The starting design was a 73-residue minibinder that laid two helices against a largely helical face of its target, an anti-sigma factor antagonist from Leptospiraceae. The structures and binding outcomes described here were all predicted by computation, and none was measured.

Target sequence: MEIKTKKIGKHTLVHLNGRLDITHSDEVEAKLADDVQNGDGDIIINLELISYISSSGIRIFVGMVRELDKQGRKLKLCCITPPVKKVFDVVELLDLFEVFETEQEAVNSLSK

Starting binder sequence: QSPEERAAERRAEMRRLREELRSAFRQYLANMKILRESPFSPRSRRQLERYLESLMARVLRAIERLFELAAQQ

In silico complex, binder last:
Amino acid sequence: MEIKTKKIGKHTLVHLNGRLDITHSDEVEAKLADDVQNGDGDIIINLELISYISSSGIRIFVGMVRELDKQGRKLKLCCITPPVKKVFDVVELLDLFEVFETEQEAVNSLSK
Amino acid sequence: QSPEERAAERRAEMRRLREELRSAFRQYLANMKILRESPFSPRSRRQLERYLESLMARVLRAIERLFELAAQQ
Repeated sequence: MEIKTKKIGKHTLVHLNGRLDITHSDEVEAKLADDVQNGDGDIIINLELISYISSSGIRIFVGMVRELDKQGRKLKLCCITPPVKKVFDVVELLDLFEVFETEQEAVNSLSK
Repeated sequence: QSPEERAAERRAEMRRLREELRSAFRQYLANMKILRESPFSPRSRRQLERYLESLMARVLRAIERLFELAAQQ
């Protein structure tokens, strides 16, 4: 699993490449933990290169929404692939996340 | 119980769980916003925080159960 992060002002853009199975979901959670706990801005996760997500991946995103929302920060998802969308459809939660078709749309939604 | 009846029960349970999940998650987000934006006494804050944690626990349990049921299909 490749995890690349970049700051956009106070916000963080995250590029994930691989599969969000149990092991890699724990890796993503560990990698982002400091920003989730101590960061200032919203977090955008670009899922363009994610070919699979398990229930563990969805639970990590729900946990991030929980923790960021306590701080008035947003989790934003973009570029969801058809296989990943099918997994989100099991729980029918996608409309409760901030979801964008493109990375640029997600970036444009950031508050200054 | 026939295989068809078992499948129908599974689908009905999944529908109920999705409704519970969505309701709990919406309530969580709405009440967390109130917690952030409104003054509370320490006691009232703790009460709301316990309620919020119960909502999130329900969300996470519903997610787990939905995937278990989906795996049975």

The binder's L21 and F25, on helix 1, and I63, L66 and F67, on helix 2, covered a nonpolar patch formed by target I58, V65, V87, V90, V91, L93 and L96. Around this core, binder R18, R22 and R36 formed salt bridges with target E92, D95 and D69, respectively, while binder Y28 and M56 lay against target R66. Each variant was made by editing the incumbent, the best binder design up to that point.

As a variant of the starting design, F25Y/R36K was predicted to be a far weaker binder. The tyrosine still met target L96 but lost V65. The lysine preserved the salt bridge and backbone hydrogen bond to target D69, yet gave up the arginine's contacts with target K70 and G72. Both conservative edits thus thinned the packing of helix 1, and either may have been responsible.

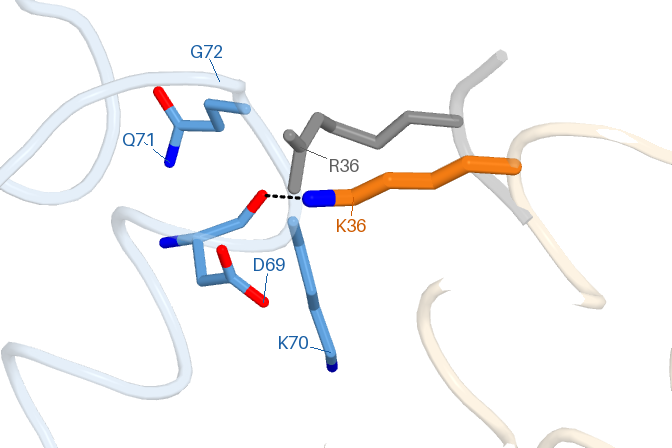
R36K is shown beside target D69, K70, Q71 and G72, with the old side chain in gray, the new one in orange and target residues in blue. Each close-up shows one of several predicted models, with close polar atoms joined by dashes; the text goes by what most predictions agree on, which may be fewer bonds.

According to the structural model, F25L/L60N/E64Q/L66Q greatly decreased binding, and the variant could not be placed reliably on the target. Binder F25 had rested on target V65 and L96, L60 on target R59, and L66 on target V91, while E64 had no regular partner. Shrinking the ring while making two leucines polar plausibly removed too much hydrophobic surface.

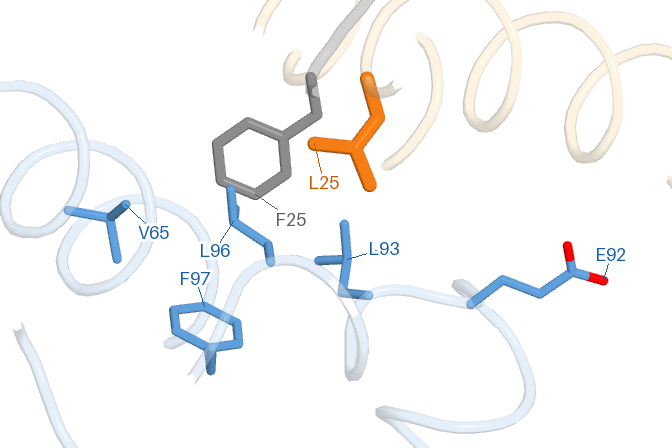
F25L is shown with target V65, E92, L93, L96 and F97.

Relative to the incumbent, R18E/L60K was predicted to bind far worse, and no dependable complex emerged. Binder R18 had paired with target E92 and hydrogen-bonded to the backbone of target V90, while L60 had leaned on target R59. Each edit would bring like charges together, so repulsion is a reasonable explanation.

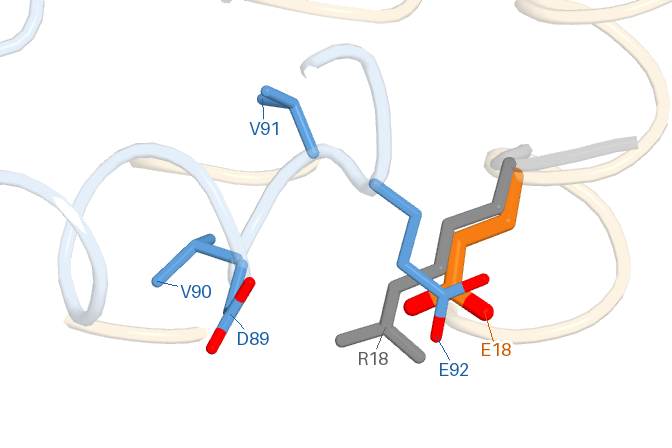
R18E is shown with target D89, V90, V91 and E92, the variant superimposed on the earlier design's pose.

The prediction for R18E/Y28L/M56L/L66M amounted to a heavy loss for binding. The glutamate touched target V90 but made neither the hydrogen bond nor the salt bridge of the arginine. Neither new leucine held target R66, and the methionine only grazed target V90, where binder L66 had sat against V91. The damage was too widespread to assign to one edit.

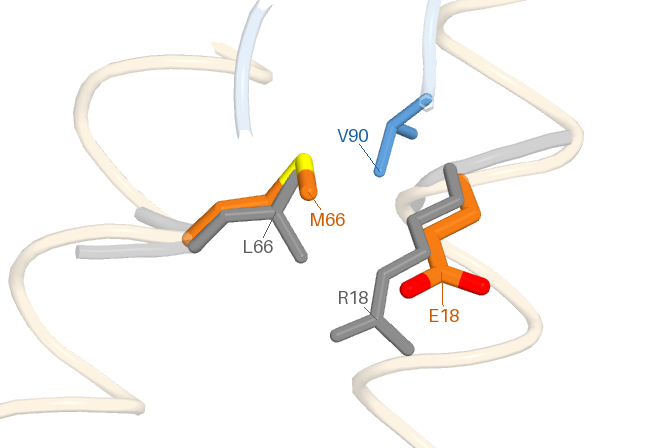
R18E and L66M are shown with target V90, the old binder superimposed on the new pose.

Following F25W/Y28W/R36K/M56Q, the binder was expected to hold the target much less tightly. Locally the changes looked useful: binder W25 added target V62, W28 added target D69, and Q56 hydrogen-bonded to target R66. However, the lysine fell short of target G72, binder L21 left target V91, and binder R22 and R26 left target L96. The larger rings may have gained their contacts at the expense of the rest of helix 1.

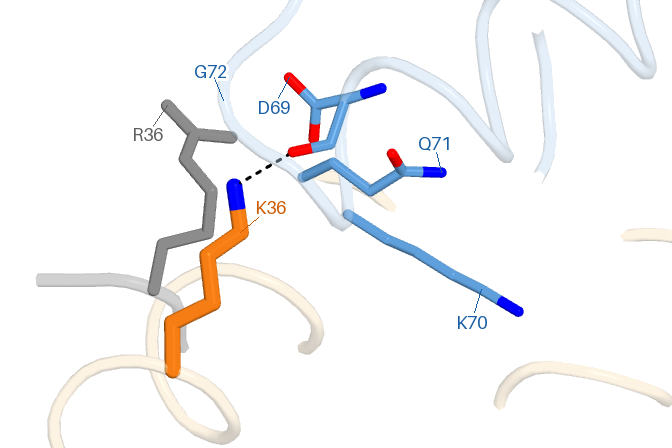
R36K is shown with target D69, K70, Q71 and G72.

As a variant of the incumbent, R22K/L60A/I63V/F67Y was computed to be a much weaker binder, with no trustworthy placement. Binder R22 had engaged target E92, D95 and L96. The alanine and valine shortened side chains that had reached target R59, V91 and L93, and the tyrosine added a hydroxyl to a ring lodged among target S55, I58, V87, V90 and V91. Looser packing and a poorly accommodated polar group could both have contributed.

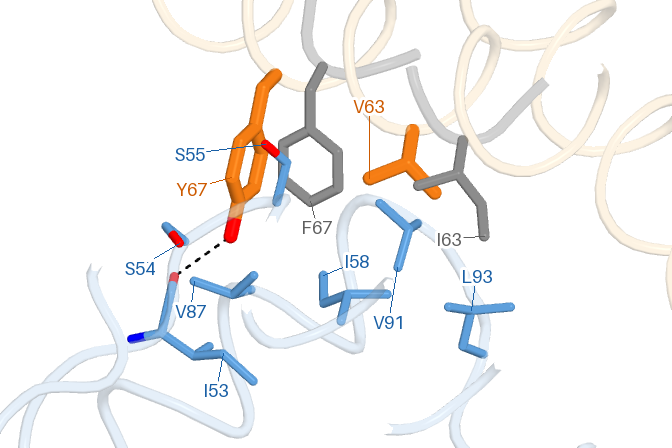
F67Y and I63V are shown with target I53, S54, S55, I58, V87, V91 and L93.

According to the structural model, M32Q/E53D/M56W/A70K increased binding. Binder D53 formed a salt bridge with target R66, where the glutamate had made no lasting contact, and W56 spread across target V62, G63 and R66. Binder Q32 kept the methionine's contacts with target D69 and K70, and the binder's new K70 settled against target V90, which alanine had hardly reached. Offering the target arginine both a carboxylate and a broad aromatic surface may have helped, although no edit was tested alone. All four were carried forward.

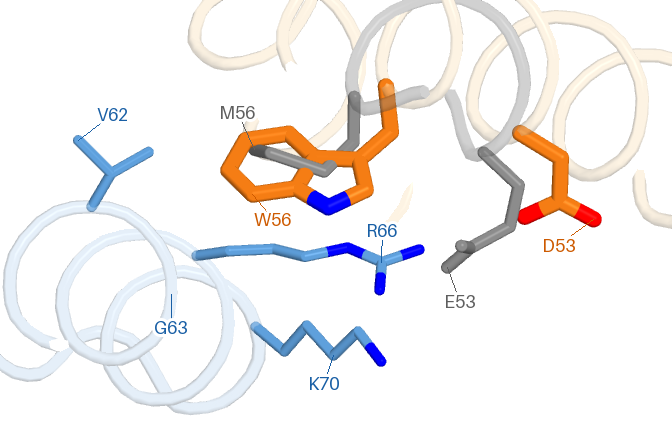
M56W and E53D are shown with target V62, G63, R66 and K70.

Relative to this new incumbent, R58A/K70L was modelled as binding far worse. The contacts at the edited sites did not explain it: binder position 58 had no steady partner before or after, and leucine met target V90 as lysine had. Elsewhere, binder L21, F25 and R26 lost target V91, L93 and L96, respectively. Removing two positive charges might have weakened attraction to the acidic residues around the site.

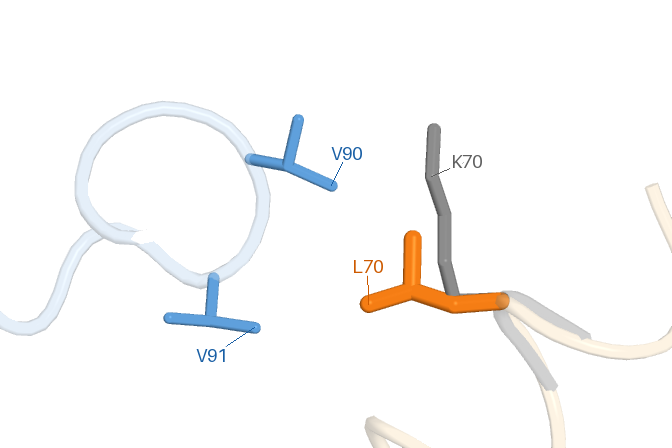
K70L is shown with target V90 and V91.

Y28A/A30R came out as a predicted win for binding. The alanine surrendered the tyrosine's packing and hydrogen bond with target R66, and binder position 30 stayed out of steady contact. Meanwhile binder F25 traded target L93 for V62, R22 regained target L96, and Q32 exchanged its packing on target D69 and K70 for a hydrogen bond to the backbone of target R66. Removing the ring perhaps let helix 1 sit better, though the added charge may also have mattered. Both edits passed into the incumbent.

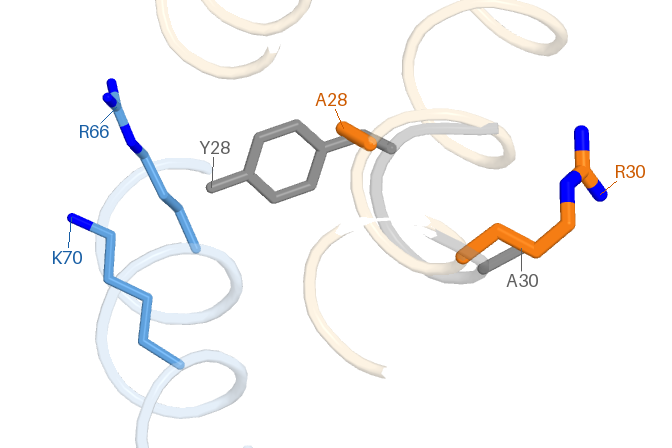
Y28A and A30R are shown with target R66 and K70.

Following L21N/Q32E, the binder was expected to bind much less tightly. The asparagine kept target L93 but lost V91, leaving a polar amide on a hydrophobic patch. Binder Q32 had hydrogen-bonded to target D69 and the R66 backbone, whereas glutamate, negatively charged and lacking a donor, only brushed that region. Either mismatch could account for the decline.

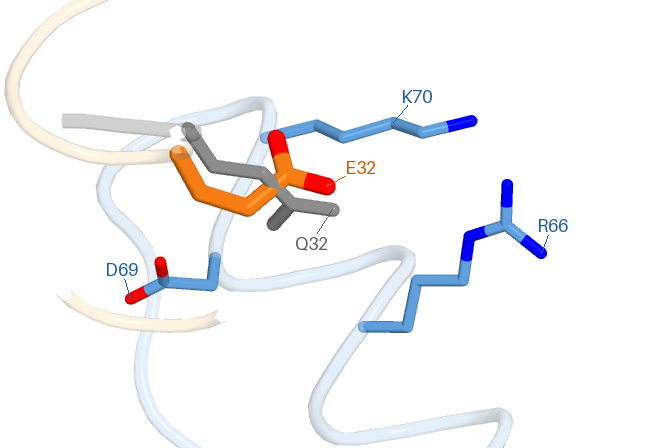
Q32E is shown with target R66, D69 and K70.

As a variant of the incumbent, R18K/R36A/I63Y/F67Y was predicted to be far weaker, and its position on the target was left uncertain. Alanine could not reproduce the bonds from binder R36 to target D69, and lysine offered fewer hydrogen-bond donors than R18 to target V90 and E92. The tyrosines would also have brought hydroxyls to the nonpolar surface around target V91, so the core and its edges may have suffered together.

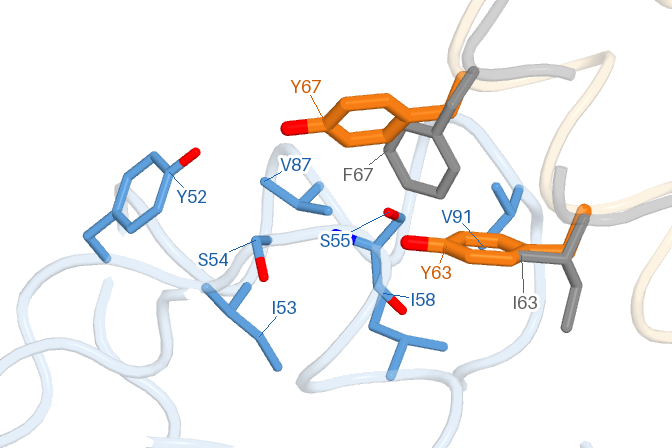
F67Y and I63Y are shown with target Y52, I53, S54, S55, I58, V87 and V91.

According to the structural model, F25Y/F67L left binding about unchanged. The tyrosine lost target V62 and V65 but hydrogen-bonded to the backbone of target L96. The leucine retained target S55, V90 and V91 while releasing I58 and V87, and binder I63 took up target I58. Gains and losses apparently balanced, which suggests that F25Y need not be harmful in every setting. The incumbent was retained.

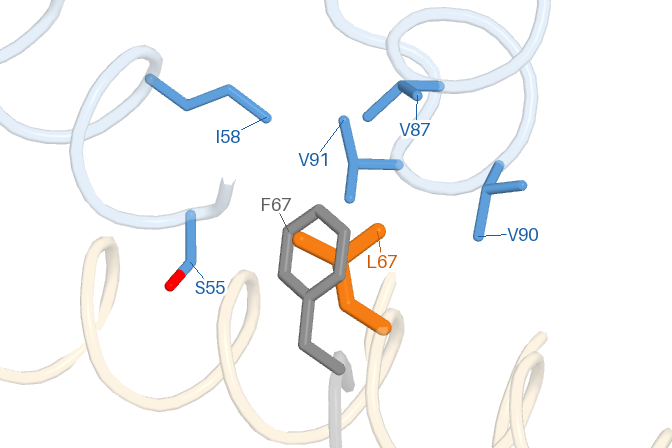
F67L is shown with target S55, I58, V87, V90 and V91.

Relative to the incumbent, S44T/L60F was predicted to bind about the same. Binder position 44 had no regular target contact in either form. The phenylalanine kept target R59 and added V62, which binder F25 and W56 already covered, perhaps leaving little to gain. Neither edit was kept.

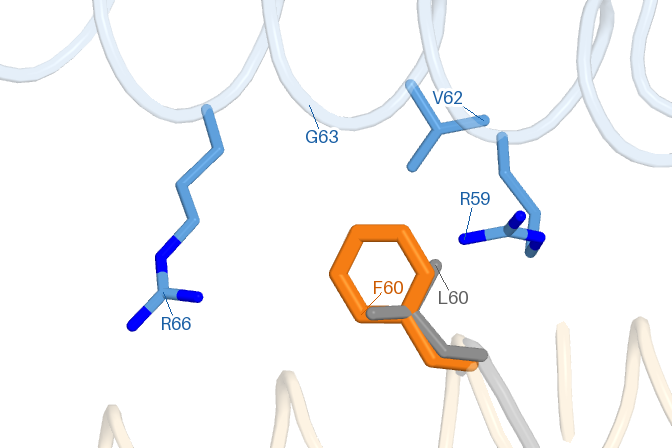
L60F is shown with target R59, V62, G63 and R66.

R18A/R36M/D53L/I63M counted as a large computed loss for binding. The first three edits removed the salt bridges to target E92, D69 and R66, and binder R22 also lost its bridge to target D95. Binder M63 lay against target I58 and R59 instead of V91 and L93. Nonpolar side chains seemed a poor substitute for the charge pairs bordering the core.

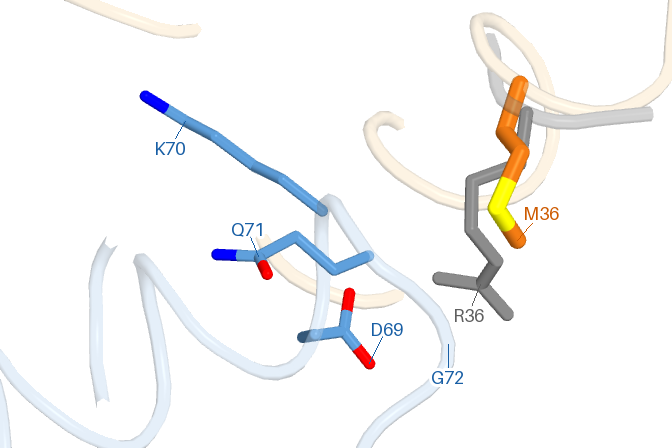
R36M is shown with target D69, K70, Q71 and G72.

Following R18Q/L29D/D53E/L66F, binding was expected to be far looser, and no reliable arrangement was found. Glutamine removed the charge that had paired with target E92, and aspartate put an acid where binder L29 had touched target D69. The other edits lengthened the partner of target R66 and enlarged a side chain lying on target V91. The charge changes are plausible causes, but were not isolated.

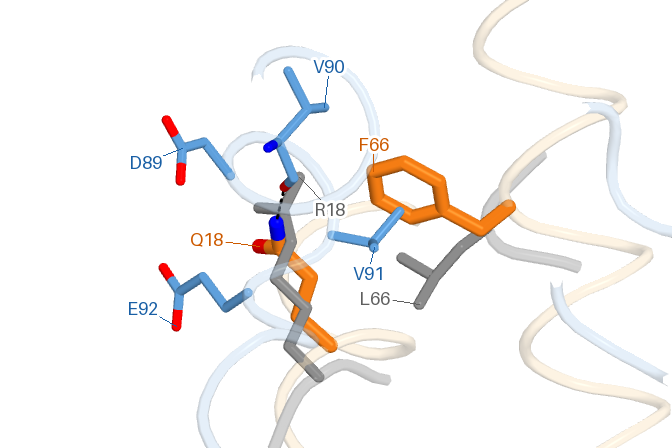
R18Q and L66F are shown with target D89, V90, V91 and E92.

As a variant of the incumbent, W56D/I63W was a much weaker binder in the prediction. The aspartate formed a salt bridge with target R66 but abandoned V62, and the new tryptophan reached target S55, I58, R59, V62 and L93. Yet binder R18 lost its hydrogen bond to target V90, and binder L21 and R26 came off target V91 and L96. The bulk at position 63 may have displaced helix 1, outweighing the new contacts.

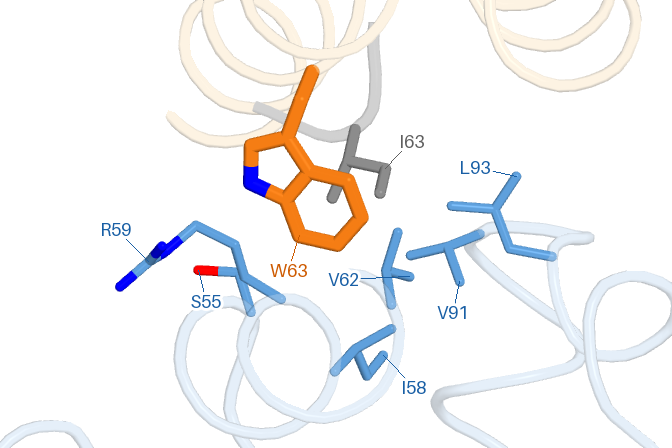
I63W is shown with target S55, I58, R59, V62, V91 and L93.

The best design overall carried Y28A/A30R/M32Q/E53D/M56W/A70K and was predicted to bind far better than the start, through a confidently modelled interface.

Final binder sequence: QSPEERAAERRAEMRRLREELRSAFRQALRNQKILRESPFSPRSRRQLERYLDSLWARVLRAIERLFELKAQQ

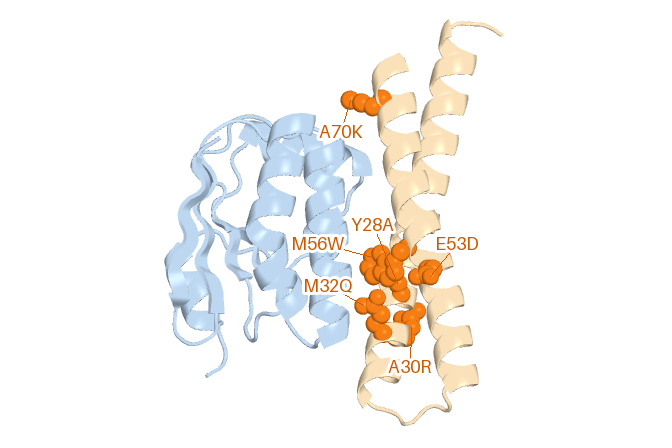
The final complex is shown whole, with the target in pale blue, the binder in pale orange and the side chains that differ from the start as orange spheres.

Against this target, the predictions favored a closely fitted hydrophobic core, with binder L21, F25, I63, L66 and F67 covering the patch around target V91, L93 and L96. They also favored complementary groups at its border: arginines at binder positions 18, 22, 26 and 36 for target E92, D95 and D69, a hydrogen-bonding amide at 32, and a lysine at 70 beside target V90. Target R66 was best served by an aspartate at binder position 53 and a tryptophan at 56, with no need for a ring at 28. Phenylalanine was tolerated at binder position 60, as was tyrosine at 25 together with leucine at 67.

The predictions disfavored binder variants that replaced R18 or R36, even with lysine, exchanged I63 for another shape, put polar groups at 21, 60, 66 or 67, or placed acids at 29 or 32 near target D69. Since every variant combined edits, these preferences are inferences from the combinations, and are firmest where they recurred.